Interviewer: The target is an EfeO-type cupredoxin-like domain-containing protein from Actinomycetota bacterium, and the binder is a 77-residue minibinder.
Target sequence: MFFVATRATLNISSTAFDKSRIVIARNGVLTIRNADRKPYVLTIGATPLTVRAKSSASLRLPQKGTFSIVCAKWPSLVATVVVK
Starting binder sequence: SNRDRAARIEYLPRAQVRRSRRVNRRQDALERIAARTGSRRVRRAISRTIAARVRRFGAFVKRSNREIDRLEALLDQ

Structure prediction before any mutation:
Amino acid sequence: MFFVATRATLNISSTAFDKSRIVIARNGVLTIRNADRKPYVLTIGATPLTVRAKSSASLRLPQKGTFSIVCAKWPSLVATVVVK
Amino acid sequence: SNRDRAARIEYLPRAQVRRSRRVNRRQDALERIAARTGSRRVRRAISRTIAARVRRFGAFVKRSNREIDRLEALLDQ
């Protein structure tokens, strides 16, 4: 099996991700796009990522595994990223 | 059947999205009420309500993720 995306995007609107689960290649770049008027401070695995209101932020994912995307302010804003 | 398994694998992540949005809208609305009330008793009740909804959603996510993993393994046999 050869096809795994090297770039992936999760969108946030109305304090929810558009997908709860995505797959990306090792060393792939995950972009979080925030359509809301409030910022989100996320943790992806052990790595923090702040996404300002109406903005985007990106993170390269160097390790294979299954990681949670979580937010302390919004404990029900969650997703799973699978790095292959 | 594998058709039923595939349908479930598509459904569960979408259900997580819908419930996440609903829980977070409710938390936001409840926190706005709590910020404007002078009643400690009302603020405590709101806090308990938010916590219960967050807990229920967390349990749903755990169960649905386990089911997704199980179904994917069955499709890969």
């Amino acid at each position: 099996m050869f096809f795994v995306a090297t770039r992936a995007t999760l969108n946030i609107s109305s304090t929810a991700f558009d997908k709860s689960r995505i797959v990306i290649a090792r060393n792939g770049v995950l972009t979080i796009r925030n359509a809301d008027r409030k910022p989100y401070v996320l943790t992806i695995g052990a790595t923090p990522l702040t996404v300002r209101a109406k903005s985007s932020a990106s993170l390269r994912l160097p390790q294979k595994g299954t990681f949670s995307i979580v937010c302390a302010k919004w404990p029900s804003l969650v997703a799973t990223v699978v790095v292959k | 059947s594998n058709r039923d398994r595939a349908a479930r694998i598509e459904y569960l992540p979408r259900a997580q999205v819908r419930r996440s949005r609903r829980v977070n809208r409710r938390q936001d609305a409840l926190e706005r009420i709590a910020a404007r009330t002078g009643s400690r008793r009302v603020r405590r009740a709101i806090s308990r309500t938010i916590a219960a909804r967050v807990r229920r959603f967390g349990a749903f996510v755990k169960r649905s993720n386990r089911e997704i993993d199980r179904l994917e393994a069955l499709l890969d046999q």
Every structure and every binding result we discuss is the output of a structure prediction model, not a laboratory measurement. The first step makes two substitutions, N24->T on the binder's helix 1 and F57->L on its helix 2. What do they do to the strength of the complex?

Designer: They weaken it by a large margin, according to the prediction. In the starting design, N24 hydrogen-bonds through its side chain to the backbone of target T15 and S76, and rests against T15, W74 and S76. T24 keeps the T15 bond and reaches S76 in another way, but loses W74. L57 still touches S76 and V78, as F57 does. The salt bridge from binder E31 to target K73 also disappears, while binder N65 gains a hydrogen bond to T80. A likely factor is that threonine is too short to cover all that asparagine does, though the pair can't be separated.

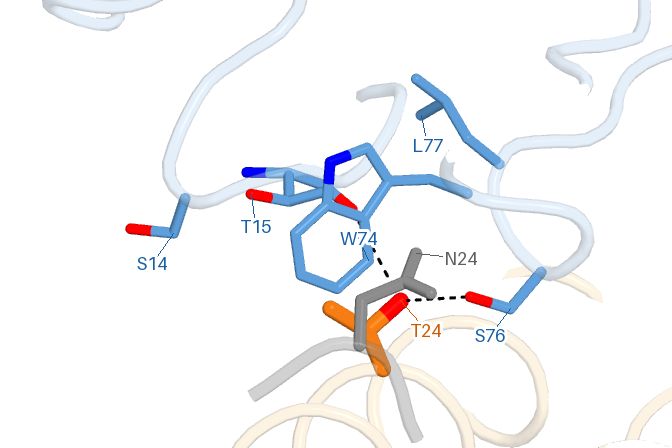
Close-up of N24->T, with the old side chain in gray, the new one in orange and target residues S14, T15, W74, S76 and L77 in blue. Dashes in these pictures mark polar contacts in a single prediction; the text counts only contacts that most of the models share.

Interviewer: Next, V23->L and E31->D, both on helix 1 of the starting design. Could they give the binder a tighter hold on the target?

Designer: No, a much looser hold is predicted. V23 sits against target S76, and E31 pairs its negative charge with K73. With both changed, the model no longer settles on a clear placement, so there are no new contacts to compare. Leucine is bulkier than valine and aspartate is shorter than glutamate, so a poor fit at either site is plausible.

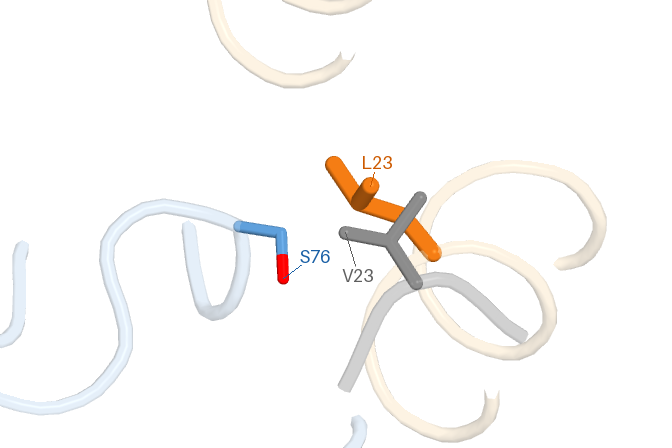
Close-up of V23->L beside target residue S76.

Interviewer: The starting design is still the working design. This step combines N24->L on helix 1 with V54->N and I68->E on helix 2. Is the binding lower or higher afterwards?

Designer: Much lower, by the model's estimate. N24 is the residue bonded to the T15 and S76 backbone, V54 covers target P75, and I68 lies along target R21. The variant has no reliable docked arrangement. Leucine cannot make asparagine's side-chain hydrogen bonds, which probably matters, but three changes at once leave the blame shared.

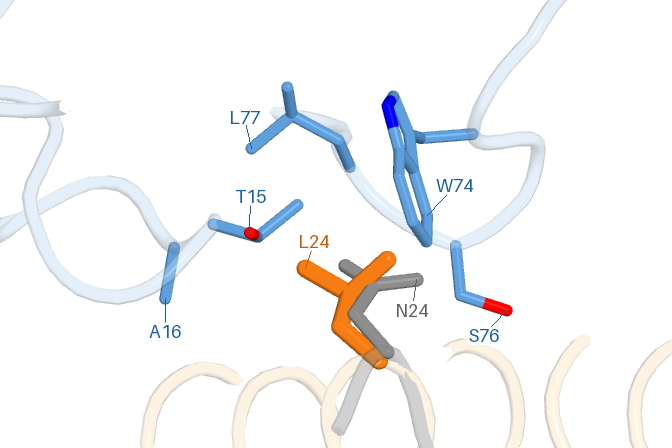
Close-up of N24->L, laid onto the earlier design's pose, near target residues T15, A16, W74, S76 and L77.

Interviewer: Now S20->G and Q27->R on helix 1, with F57->H on helix 2. Would they hurt how this binder sticks to the target, or help?

Designer: They're predicted to hurt, and severely. Binder S20 hydrogen-bonds to the backbone of target S76. Q27 does the same to the backbone of K73 while lying against W74, and F57 covers S76 and V78. The model can't place the altered binder with confidence. One reasonable suspicion is the new arginine, which brings positive charge close to target K73, also positive.

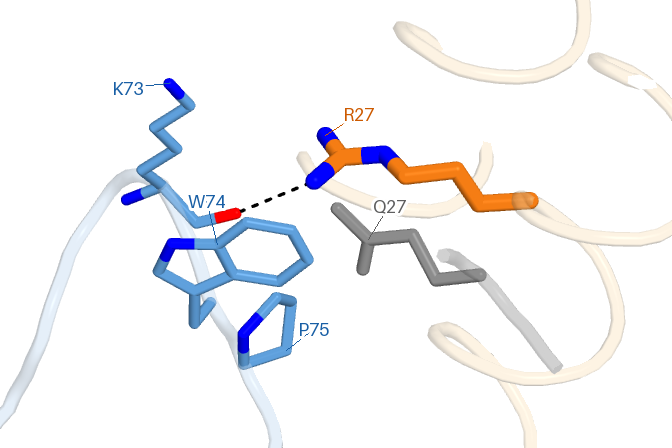
Close-up of Q27->R near target residues K73, W74 and P75.

Interviewer: Two helix 1 substitutions follow, Q16->E and R21->K. How does the binder compare with the working design in its binding to the target?

Designer: It's expected to bind worse, though the drop is less drastic than in the earlier steps. E16 still hydrogen-bonds to target S20 and touches it, and K21 still rests on target A16, just as Q16 and R21 do. What goes missing is next door: N24 loses its bond to the S76 backbone. That loss may contribute, but the contacts don't show which substitution causes it.

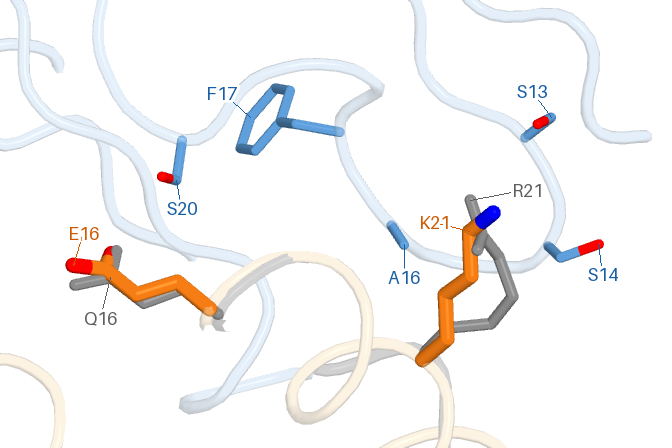
Close-up of R21->K and Q16->E near target residues S13, S14, A16, F17 and S20.

Interviewer: The next set is S20->N and V23->N on helix 1, plus F57->I on helix 2. Does it leave binding intact?

Designer: No, the model has it impairing binding badly. S20 holds the S76 backbone, V23 packs beside the same target residue, and F57 covers S76 and V78. All three therefore meet around S76, and the variant has no dependable pose there. Asparagine is larger than serine, so crowding at position 20 is one possibility among several.

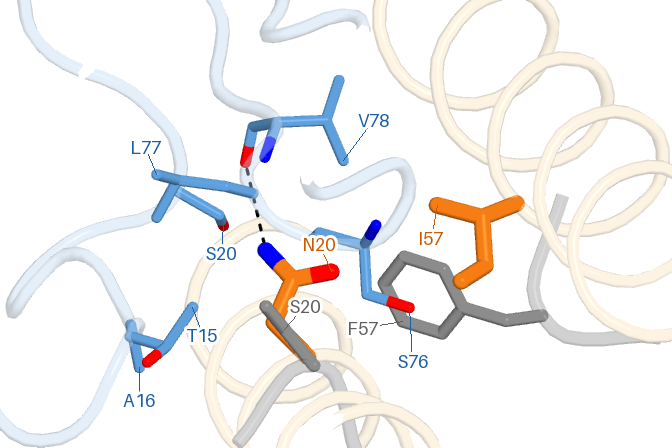
Close-up of S20->N and F57->I near target residues T15, A16, S20, S76, L77 and V78.

Interviewer: Still from the starting design, we have N24->F on helix 1, with I68->E and D69->W on helix 2. What does this do to the strength of the complex?

Designer: It weakens it greatly, in the model's view. N24 supplies the hydrogen bonds to the T15 and S76 backbone, I68 lies against target R21, and D69 forms a salt bridge with that same arginine. The new version yields no trustworthy contacts. Phenylalanine can't replace asparagine's hydrogen bonds, and tryptophan has no charge to offer R21, so both losses could count.

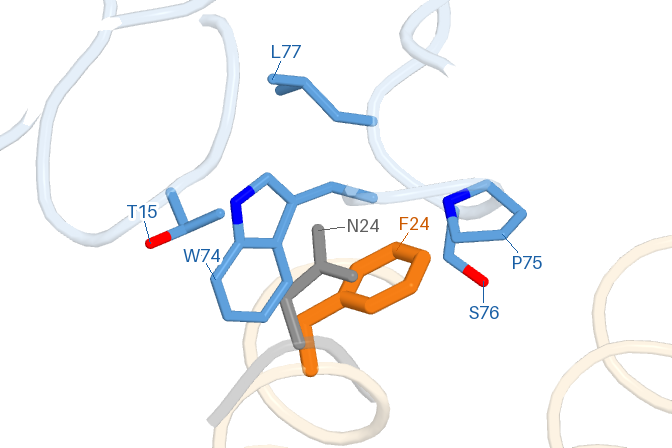
Close-up of N24->F, laid onto the earlier design's pose, near target residues T15, W74, P75, S76 and L77.

Interviewer: Staying on helix 2, the substitutions are I68->M and E72->F. Could they give the binder a tighter hold on the target?

Designer: No, the computed hold is far looser. I68 rests on target R21, while E72 only grazes it in this design. Once both change, the model gives no firm answer about where the binder sits. Replacing glutamate with phenylalanine removes a negative charge near a positive arginine, which is a plausible cost, but methionine may share the blame.

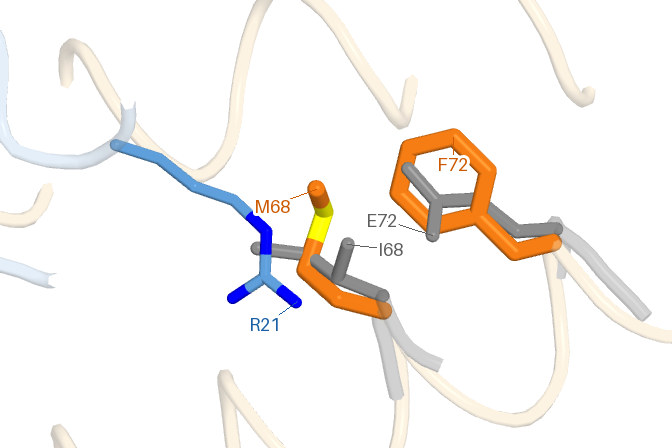
Close-up of I68->M and E72->F, laid onto the earlier design's pose, near target residue R21.

Interviewer: This step changes three places: V23->T on helix 1, T37->S in the loop, and N65->D on helix 2. Is the predicted binding lower or higher?

Designer: Higher, a clear gain, so all three substitutions carry forward into the working design. T23 keeps V23's place against target S76. Position 37 has no lasting contact with the target before or after. The visible change is at 65, where N65 merely brushes R21 and T80, while D65 forms a salt bridge with R21. That added charge pairing is the likeliest source of the gain, though the three aren't tested apart.

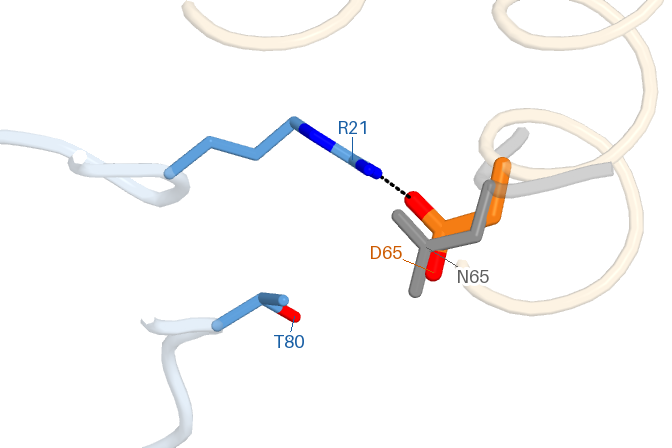
Close-up of N65->D near target residues R21 and T80.

Interviewer: With T23, S37 and D65 now in place, the next pair is N24->L on helix 1 and V54->L on helix 2. Would they hurt how this binder sticks to the target, or help?

Designer: The prediction is that they hurt, and heavily. N24 bonds to the T15 backbone here and touches T15, W74 and S76, while V54 covers P75. The changed binder has no stable predicted position. Leucine again lacks asparagine's hydrogen-bonding group, and the larger side chain at 54 may not fit either.

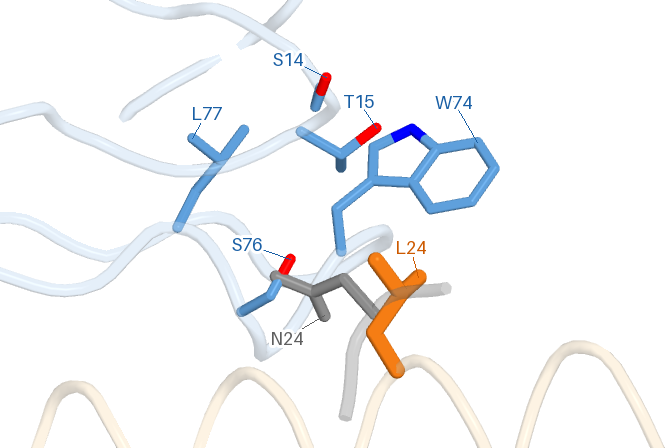
Close-up of N24->L near target residues S14, T15, W74, S76 and L77.

Interviewer: Three helix 1 substitutions come next: Q16->E, R21->A and N24->S. How does the binder compare with the working design?

Designer: It's predicted to bind far worse. Q16 hydrogen-bonds to target S20, R21 rests on A16, and N24 holds the T15 backbone. The model finds no convincing arrangement for the triple variant. Alanine and serine are both much smaller than what they replace, so lost reach is a fair guess, with no way to rank the three.

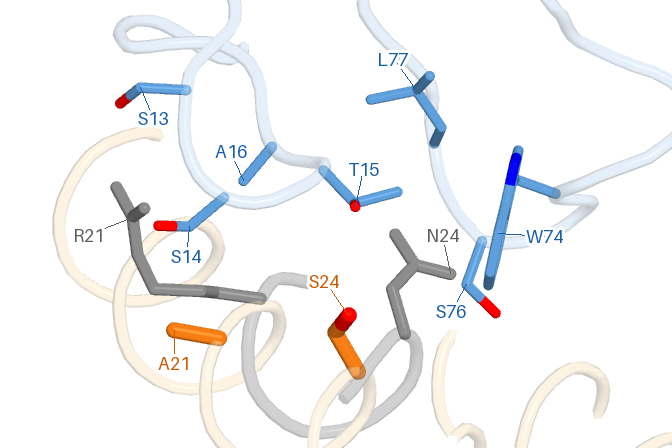
Close-up of N24->S and R21->A, laid onto the earlier design's pose, near target residues S13, S14, T15, A16, W74, S76 and L77.

Interviewer: Then Q16->T and R21->M on helix 1, with I68->M on helix 2. Does that leave binding intact?

Designer: No, it impairs binding sharply, going by the prediction. Q16 contacts target S20, binder R21 contacts A16, and I68 contacts target R21. The variant's placement is too uncertain to read. Threonine is shorter than glutamine and may not reach S20 as well, but the other two changes could matter as much.

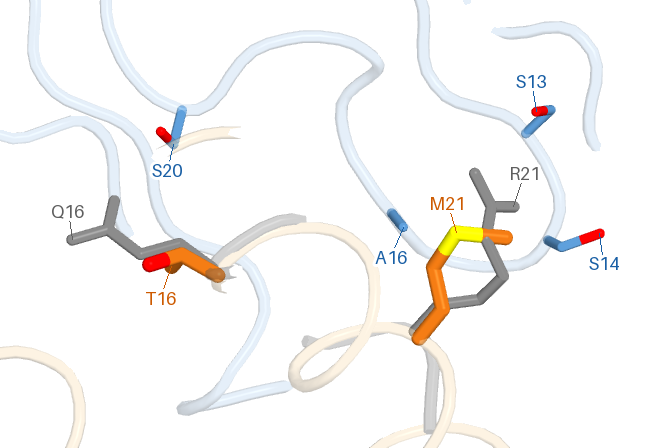
Close-up of R21->M and Q16->T, laid onto the earlier design's pose, near target residues S13, S14, A16 and S20.

Interviewer: The next step takes P13->S and D28->A, both on helix 1. What do they do to the strength of the complex?

Designer: They strengthen it, with a clear predicted improvement, so S13 and A28 join the working design. Position 13 hydrogen-bonds to target S20 through its own backbone, and that bond survives the swap. Position 28 lies against W74 before and after. Aspartate has no charged partner listed there, so a small, uncharged alanine may simply suit the aromatic ring better. The contacts barely change, so that stays tentative.

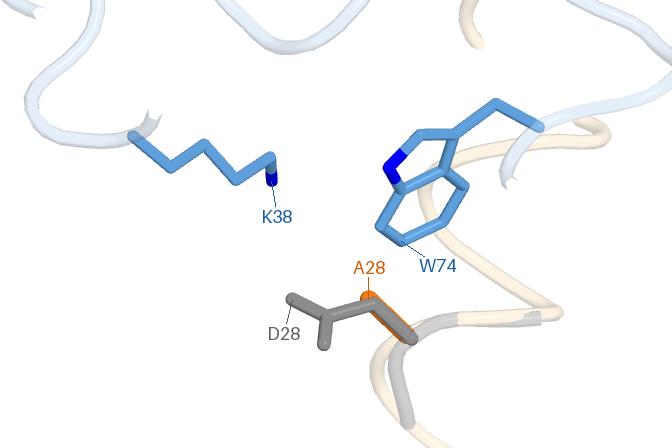
Close-up of D28->A near target residues K38 and W74.

Interviewer: Working from that updated design, we have Q16->T and A28->W on helix 1. Could they give the binder a tighter hold on the target?

Designer: No, a much looser one is expected. T16 still touches target S20 but loses Q16's hydrogen bond to it. W28 still lies against W74, yet N24 loses its bond to the S76 backbone. Tryptophan is far bulkier than alanine and may push the helix out of place, though the lost bond at 16 could also contribute.

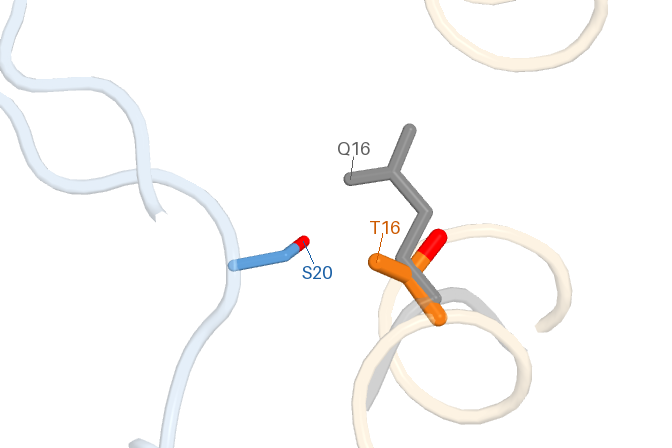
Close-up of Q16->T near target residue S20.

Interviewer: Now Q16->R and N24->P on helix 1, and D65->K on helix 2. Is the binding lower or higher?

Designer: Much lower, the model suggests. Q16 bonds to target S20, N24 to the T15 and S76 backbone, and D65 pairs with target R21. No clear pose comes back for the variant. Proline tends to disrupt a helix, and lysine puts positive charge next to a positive arginine, so there are at least two likely problems.

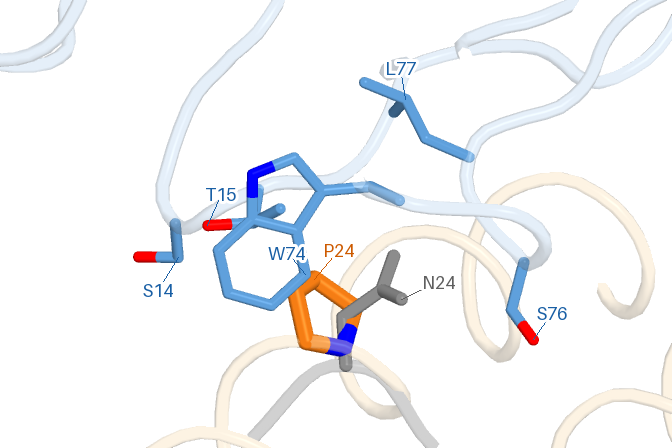
Close-up of N24->P, laid onto the earlier design's pose, near target residues S14, T15, W74, S76 and L77.

Interviewer: The following set is R21->N and Q27->V on helix 1, plus E72->L on helix 2. Would it hurt how this binder sticks to the target, or help?

Designer: It's predicted to do serious harm. Binder R21 rests on A16, Q27 bonds to the K73 backbone and covers W74, and E72 now forms a salt bridge with target R21. The model loses its grip on the pose. Valine can't make Q27's side-chain hydrogen bond and leucine can't make E72's salt bridge, so both are credible causes.

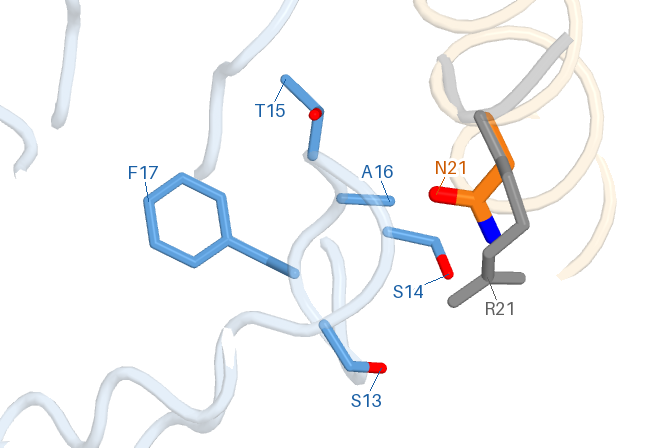
Close-up of R21->N, laid onto the earlier design's pose, near target residues S13, S14, T15, A16 and F17.

Interviewer: Here S20->G and T23->V change helix 1, and D65->N changes helix 2. How does the binder compare with the working design?

Designer: It binds far worse, by prediction. G20 has no side chain to bond with the S76 backbone and only skims that residue. V23 still packs against S76. N65 drops the salt bridge to target R21 and merely brushes R21 and T80. Losing a hydrogen bond and a charge pair together fits the drop, but the shares are unknown.

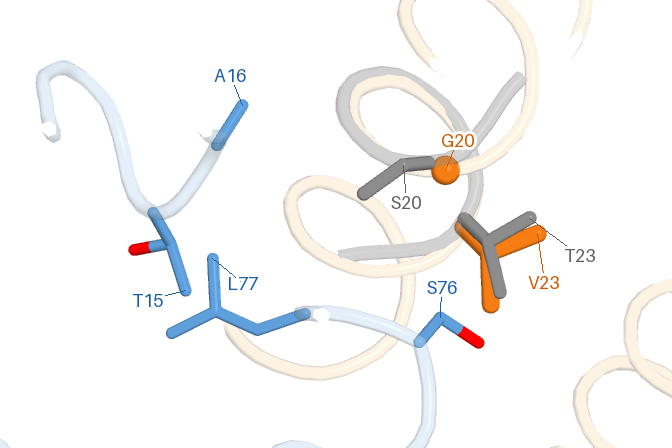
Close-up of S20->G and T23->V near target residues T15, A16, S76 and L77.

Interviewer: Next come A28->D on helix 1, with F57->H and D65->Q on helix 2. Do they leave binding intact?

Designer: No, they impair it strongly in the model. A28 lies on W74, F57 covers S76 and V78, and D65 pairs with target R21. The replacement set gives no interpretable interface. Glutamine is uncharged and can't keep that salt bridge, which is probably part of the trouble.

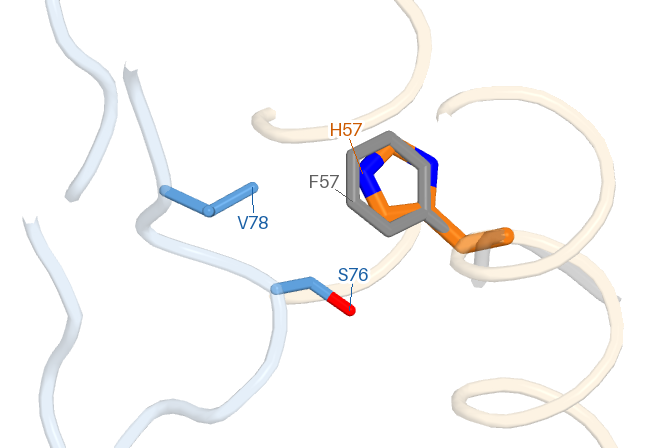
Close-up of F57->H near target residues S76 and V78.

Interviewer: And V17->A with Q27->Y, both on helix 1. What do these do to the strength of the complex?

Designer: They weaken it substantially, the model predicts. V17 packs against target K19 and S20, and Q27 bonds to the K73 backbone while lying on W74. The variant can't be placed reliably. Alanine offers less surface than valine, and tyrosine is bulkier than glutamine, so either could spoil the fit.

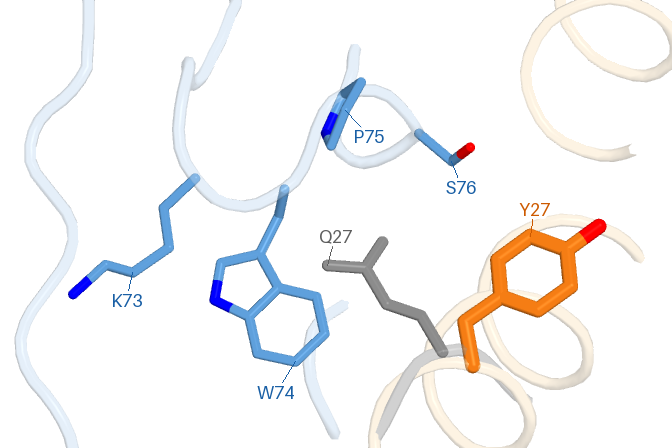
Close-up of Q27->Y, laid onto the earlier design's pose, near target residues K73, W74, P75 and S76.

Interviewer: So which design ends up best overall?

Designer: The one carrying V23->T, T37->S, N65->D, P13->S and D28->A. It's predicted to bind far better than the starting design.
Final binder sequence: SNRDRAARIEYLSRAQVRRSRRTNRRQAALERIAARSGSRRVRRAISRTIAARVRRFGAFVKRSDREIDRLEALLDQ

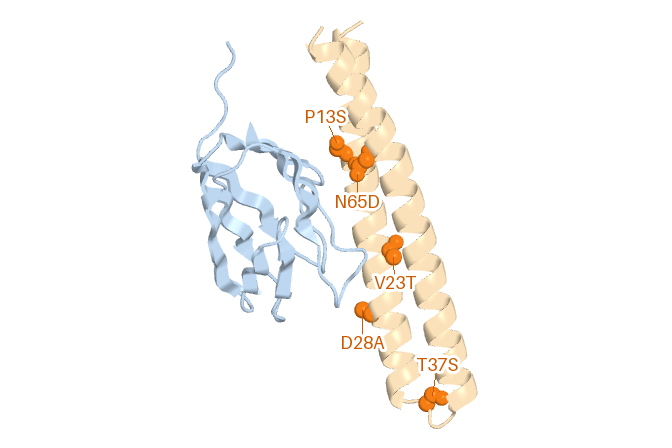
The whole final complex, with the target in pale blue, the binder in pale orange and the side chains that differ from the start as orange spheres.

Interviewer: What does this target want from a binder?

Designer: The predictions favor two helices with different jobs. On helix 1, they favor polar side chains that reach the target's backbone: S20 to S76, N24 to T15 and S76, and Q27 to K73. Every replacement tried at those positions comes in a losing set, whether larger, smaller, greasy or charged. Q16, bonded to target S20, and R21, resting on A16, also look best kept. Position 23 accepts threonine in a winning set, while leucine, asparagine and a return to valine all appear in losing ones. Position 28, against W74, favors something small and uncharged; aspartate and tryptophan both sit in losing sets.

On helix 2, the predictions favor negative charge around target R21, with D65, D69 and E72 all pairing with it. I68 lies alongside, V54 covers P75, and F57 covers S76 and V78; nothing tried in their place does well. Things to avoid are positive charge facing R21 or K73, proline within helix 1, and bulk at position 28. Since every step changes at least two residues, these are well-supported leanings about sets, not proof about single side chains.